Student: The target is an HTH arsR-type domain-containing protein, possibly just one domain of it: MRSVEEQCRILKAIGHPYRMEIILGLKKDGCSVTAIQKKLGIPQPTISHHLMVLKNLGILRNRRVGKKICYCVEMEEIKEILKLLAGD

The starting antibody Fv is: VH: QVQLQQPGAELVKPGASVKLSCKASGYSFFLFETNWVKQRPGQGLEWIGNILDDEFYPHYNEKFKNKATLTVDTSSSTAYMQLSSLTSDDSAVYYCANILRNDFYWGQGTLVTVSA VL: DIVMTQAAPSVPVTPGESVSISCRSSKSLLDSSGQTFLYWFLQRPGQSPQLLIYRASNRFSGVPDRFSGSGSGTAFTLRISRVEAEDVGVYYCLQASTHLRTFGAGTKLELK

Backbone model:
Amino acid sequence: MRSVEEQCRILKAIGHPYRMEIILGLKKDGCSVTAIQKKLGIPQPTISHHLMVLKNLGILRNRRVGKKICYCVEMEEIKEILKLLAGD
Amino acid sequence: QVQLQQPGAELVKPGASVKLSCKASGYSFFLFETNWVKQRPGQGLEWIGNILDDEFYPHYNEKFKNKATLTVDTSSSTAYMQLSSLTSDDSAVYYCANILRNDFYWGQGTLVTVSA
Amino acid sequence: DIVMTQAAPSVPVTPGESVSISCRSSKSLLDSSGQTFLYWFLQRPGQSPQLLIYRASNRFSGVPDRFSGSGSGTAFTLRISRVEAEDVGVYYCLQASTHLRTFGAGTKLELK
């Protein structure tokens, strides 16, 4: 069970527009970070930072697929929040 | 719109420290990357470092790693840069600049004069 | 570290002429997403810098269409057609493709 402090850190993290768009893009299109970075128009070090924040909170998980690192939304609570925000 | 307010000038003595402020007004202050830039009189622009977001991860140009310390006070929507062990080489205008996506907003700069 | 070079410290121009300002990087600025984080700024005398061009070729909102950016890899150009008196100032390129951001030394546009 997550503490209130952990819950707040998770909600704060997804409250950043870059991080929200990363999560939405990964949910829709799978693990491609390159397309999300291009859509956001931000440098690679910048998106790497935001991916690290999301990964360290357990929102995303990564794995290597060949030469690429793929990310997916791992936290089920985030998936449910996104459904509610979209009106599903 | 985001507006960045910096004090116009600071007069300080050699060997002292000064803490420069960059106060944001407008929406989403903590979503902006805050950059700090030095410009000596008649010289070009020199990047000092940045803080990327509300997680307060500072990054520094190696030249300034032992000179500048970047912080943020979320309660006042203010970014700070402390300059330590001031010498005449530190006399310059110091700008803050905030970036989100393709938006790039500059403060008016603070003139720091290091004089005995 | 990426070094940004603006070879010309100043460029004289007559109003109405066109001018090009060059910026070169020591390494390619093309990142793995296919983007290039190269910016152009104008600093008029006594003023803060203002953004003209982002990601090498995109005009920032409100910038006149006489300003255009081009280039890729390691070589970049800012072109100003029909120069006006208000275009006088120092032009800087900035790379932001790495975590260490780097300015060029600047090119001063001067009226003849």

Tutor: All structures and mutation effects here come from computational prediction rather than measurement.

Student: Numbering sequentially along each chain, with H: for heavy, L: for light and no prefix for the target, what do H:L52Y and L:D31E do?

Tutor: H:L52 lies against H49, and L:D31 hydrogen-bonds to Q37. Predicted binding is improved, so this becomes the parent. The tyrosine adds T46, while the glutamate also reaches P43 and Q44, bonding to the Q44 backbone. Extra reach probably helps, though either mutation could be responsible.

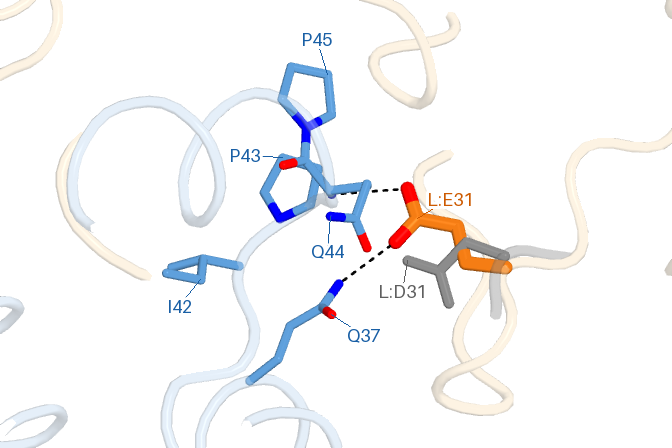
L:D31E near Q37, P43 and Q44, with the old side chain gray, the new one orange and the target blue. Throughout, dashed lines are the polar contacts of just the one model drawn; the discussion ignores those that don't recur across predictions.

Student: What about H:F56M with L:H99V?

Tutor: H:F56 has no steady contact, and L:H99 grazes P45. Predicted binding is essentially unchanged, and the parent stays. Valine rests on P45 and methionine brushes H49 and N56, apparently adding little.

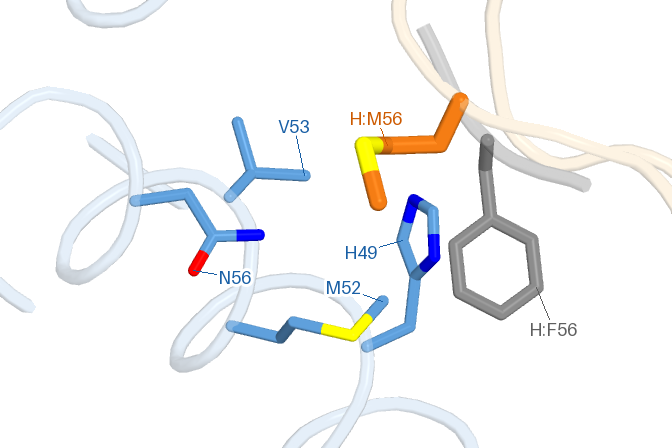
H:F56M beside H49 and N56.

Student: And H:F56L, H:R101N and L:S33L together?

Tutor: H:F56 is free, H:R101 lies against Y18 with a backbone hydrogen bond, and L:S33 skims T34, Q37 and K38. Predicted binding is much weaker. The leucines brush H49 and cover T34 and Q37, respectively. Asparagine keeps the backbone bond but loses the packing, and L:E31 releases its Q37 bond; both losses may matter.

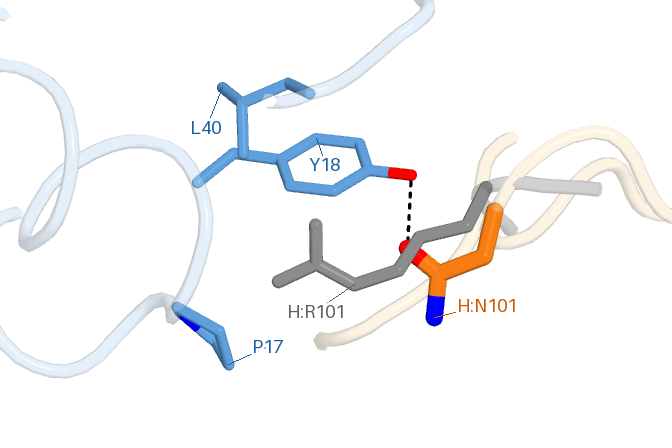
H:R101N beside P17 and Y18.

Student: How do H:L31N and L:R101W fare?

Tutor: H:L31 touches H16, while L:R101 grazes P43, P45 and T46. The pair is predicted to weaken binding. Asparagine adds a backbone bond to H16, but tryptophan finds no steady partner. H:D53 also loses its salt bridge to R19, a plausible cost.

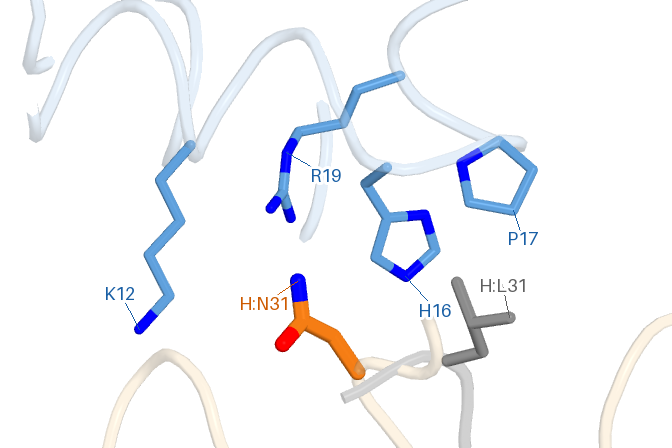
H:L31N near H16, P17 and R19.

Student: Suppose the step is H:D53T, H:L100G and L:S33F?

Tutor: H:D53 pairs with R19, H:L100 sits against Y18, and L:S33 skims T34, Q37 and K38. Predicted binding is sharply reduced. Threonine loses the charge pair and glycine hardly reaches Y18. Phenylalanine covers the serine's neighbors, but L:E31 loses its hold on P43 and the Q44 backbone. Any of these could contribute.

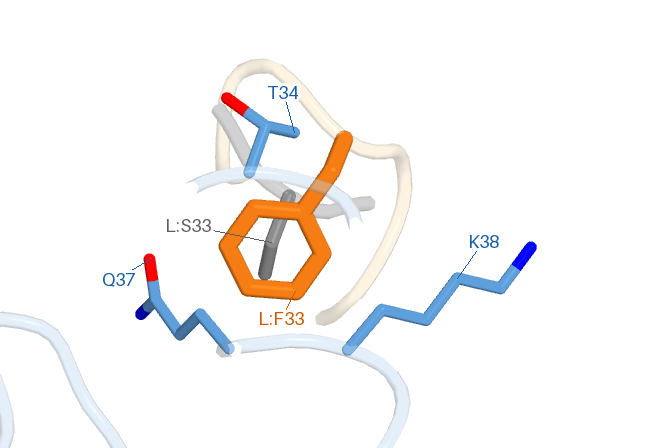
L:S33F beside T34, Q37 and K38.

Student: What happens with H:R101K and L:S33P?

Tutor: The arginine holds Y18, and the serine lightly meets T34, Q37 and K38. Predicted binding is weaker. Lysine preserves the Y18 contacts and proline presses on those three residues, so the cause is unclear, though H:L100 slips off Y18.

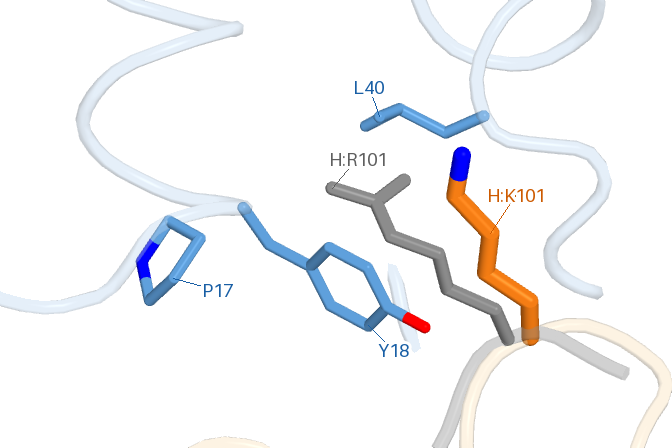
H:R101K near P17 and Y18.

Student: And H:Y52A with L:S33N?

Tutor: H:Y52 lies across T46 and H49, with L:S33 again at the edge of Q37 and its neighbors. This step is predicted to weaken binding greatly. Asparagine touches as lightly as serine, whereas alanine loses both contacts, making the missing ring the likelier cause.

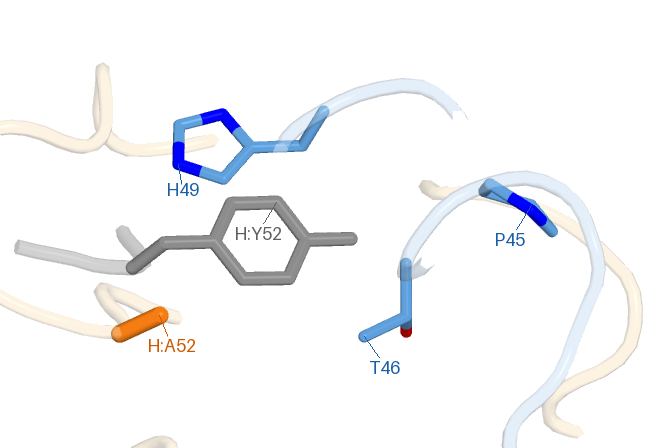
H:Y52A near T46 and H49.

Student: What of H:Y52M, H:R101F and L:A96V?

Tutor: H:Y52 covers T46 and H49, H:R101 holds Y18, and L:A96 brushes P43 and P45. Predicted binding is reduced. Methionine keeps both partners, phenylalanine adds P17, and valine settles on P43. These contacts don't explain the decline.

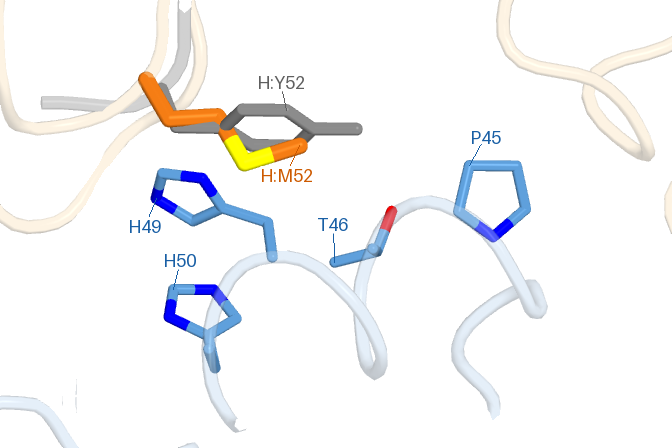
H:Y52M beside T46 and H49.

Student: Do H:F30Y and H:F56D matter?

Tutor: Neither phenylalanine touches the target steadily. Predicted binding stays about level, so the parent remains. Tyrosine bonds to the G15 backbone and meets H16 and P17, while aspartate finds no partner. New contacts need not bring a net gain.

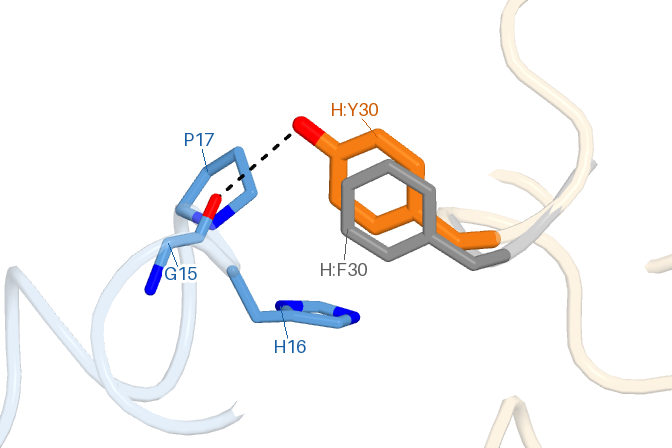
H:F30Y near G15, H16 and P17.

Student: And H:F30T with H:F56G?

Tutor: From those same unengaged phenylalanines, predicted binding is again about unchanged. Threonine makes a backbone bond to H16, and glycine makes no steady contact. H:Y52 gains a bond to the P45 backbone, perhaps helping offset the lost R19 salt bridge and some Y18 contacts.

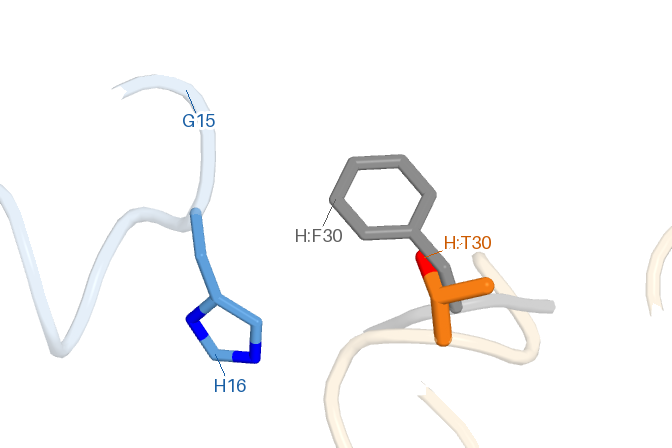
H:F30T beside G15 and H16.

Student: How about H:E33R, H:Y52M and L:R55L?

Tutor: H:E33 grazes T46, H:Y52 covers T46 and H49, and L:R55 brushes G41. Predicted binding is far weaker. The antibody cannot be placed reliably, so new contacts are unknown. Reversing a charge near the target's R19 and histidines might be unfavorable, but that is conjecture.

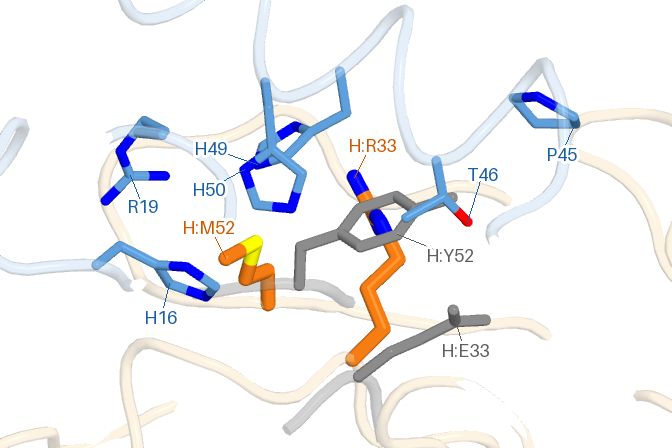
H:Y52M and H:E33R, overlaid on the parent's pose, near R19, T46 and H49.

Student: What comes of H:L31F, L:Q35L and L:H99A?

Tutor: H:L31 touches H16, L:Q35 lies against K38, and L:H99 grazes P45. Predicted binding is stronger, and all three carry forward. Phenylalanine spans H16 and P17 with a backbone bond to H16, leucine moves onto G41, and alanine still just brushes P45. Better nonpolar packing is plausible, though credit is shared.

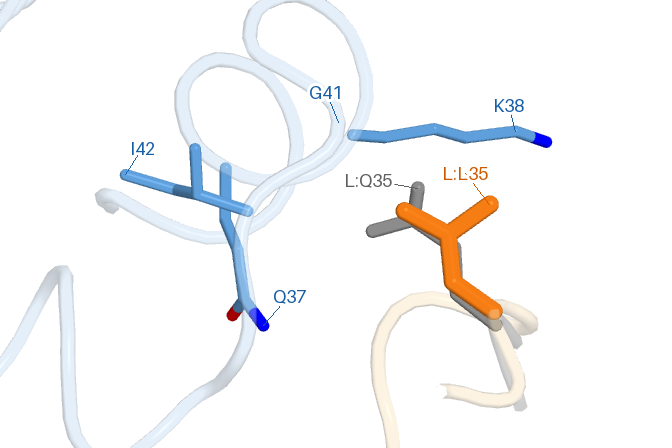
L:Q35L near K38 and G41.

Student: And H:Y52L, H:Y57L and L:S97V?

Tutor: H:Y52 covers T46 and H49; H:Y57 meets H49 and M52 and hydrogen-bonds to N56; L:S97 skims P45. Predicted binding is reduced. H:L52 keeps only H49, H:L57 disengages, and valine still only skims P45. Leucine probably lacks the reach this helix needs, and has no hydroxyl for N56.

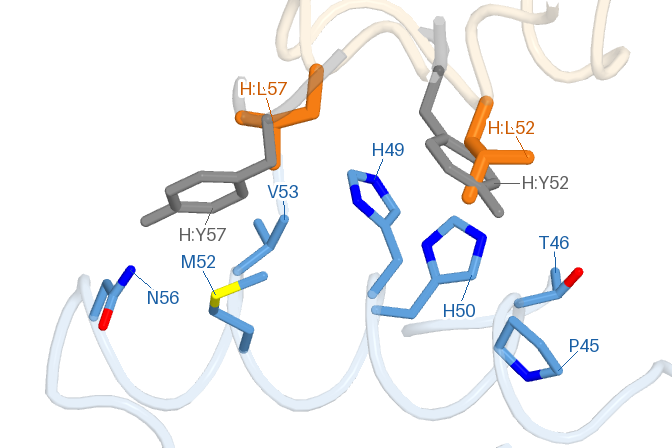
H:Y52L and H:Y57L along T46, H49, M52 and N56.

Student: What do H:F56A, L:F37L and L:A99Y do?

Tutor: In this parent, H:F56 touches R9, L:F37 spans G41, I42 and P43, and L:A99 grazes P45. They are predicted to weaken binding substantially. Tyrosine gains packing on P45, but alanine loses R9 and leucine retains only P43. The H16 backbone bond and R19 salt bridge also disappear, so the damage looks distributed.

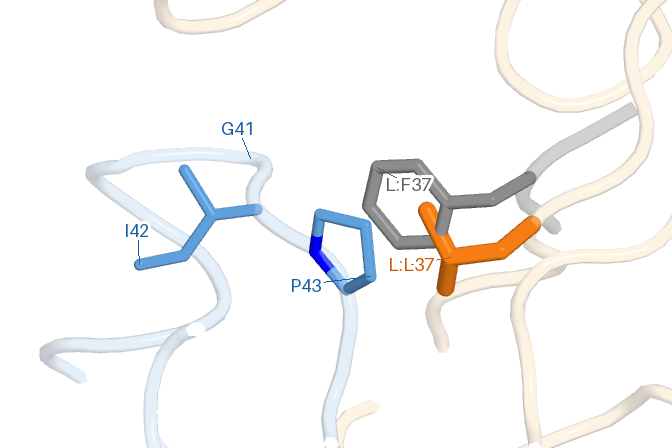
L:F37L beside G41, I42 and P43.

Student: What about H:R101Y alone?

Tutor: The arginine lies against Y18 and bonds to it through the backbone. The mutation is predicted to strengthen binding, giving a new parent. Tyrosine keeps both interactions and adds P17, suggesting that a ring suits this proline and tyrosine surface. Phenylalanine made the same contacts earlier, so its accompanying mutations may have masked a benefit, or the hydroxyl may matter.

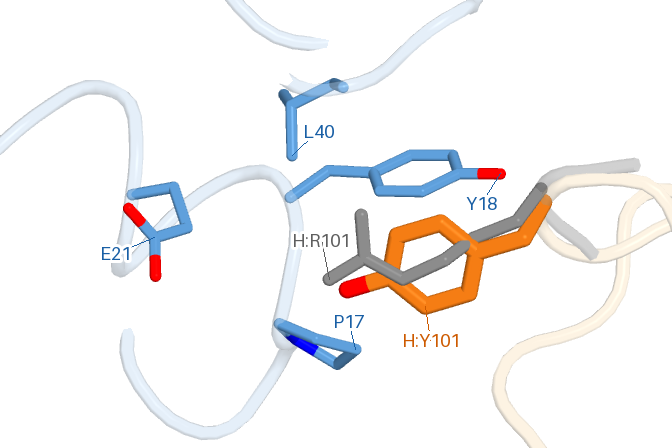
H:R101Y beside P17 and Y18.

Student: And L:F37I alone?

Tutor: L:F37 stretches over G41, I42 and P43. With isoleucine, predicted binding is weaker. Like leucine, it reaches only P43, so this loop seems to need a broad, flat ring, beyond mere hydrophobicity.

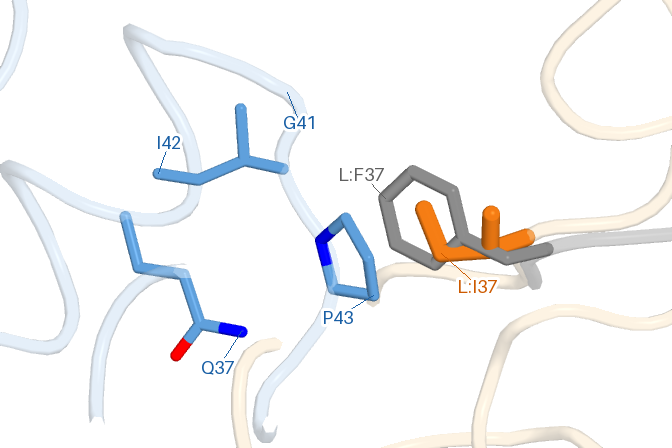
L:F37I near G41, I42 and P43.

Student: How do H:D53P and L:E31Q fare?

Tutor: H:D53 touches H16 and pairs with R19; L:E31 meets P43 and bonds to Q37 and the Q44 backbone. Predicted binding is greatly reduced. Glutamine preserves the glutamate's contacts, but proline disengages, and H:Y52 and H:Y57 each lose an interaction. Proline may distort that loop as well as removing its R19 partner.

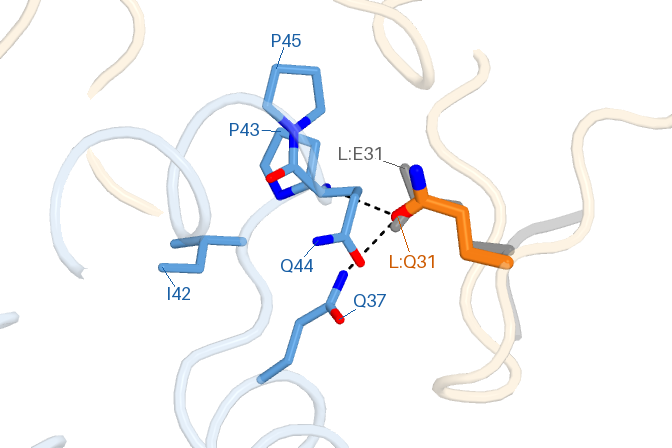
L:E31Q beside Q37, P43 and Q44.

Student: Which design is best overall?

Tutor: The one carrying H:L31F, H:L52Y, H:R101Y, L:D31E, L:Q35L and L:H99A. Its interface is confidently modelled, and predicted binding is much stronger than at the start: VH: QVQLQQPGAELVKPGASVKLSCKASGYSFFFFETNWVKQRPGQGLEWIGNIYDDEFYPHYNEKFKNKATLTVDTSSSTAYMQLSSLTSDDSAVYYCANILYNDFYWGQGTLVTVSA VL: DIVMTQAAPSVPVTPGESVSISCRSSKSLLESSGLTFLYWFLQRPGQSPQLLIYRASNRFSGVPDRFSGSGSGTAFTLRISRVEAEDVGVYYCLQASTALRTFGAGTKLELK

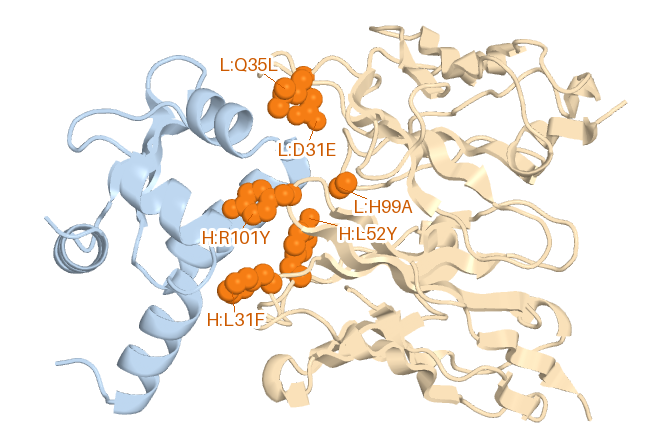
The final complex, with the target pale blue, the binder pale orange and mutated side chains as orange spheres.

Student: So what does this target want?

Tutor: The predictions favor aromatic rings on three surfaces: H:F31 and H:Y101 over H16, P17 and Y18, supported by H:L100; H:Y52 and H:Y57 along the helix from T46 to N56; and L:F37 across the G41–P43 loop, with L:L35 alongside. They also favor polar partners: acidic H:D53 for R19, H:D54 for H49, and the long L:E31 for Q37 and the Q44 backbone. H:F30 and H:F56 appear more tolerant.

They argue against trading the rings at H:52, H:57 or L:37 for aliphatic side chains, removing the charge at H:53, or enlarging L:S33. Only H:R101Y and L:F37I are isolated by single mutations, so the other preferences are less certain.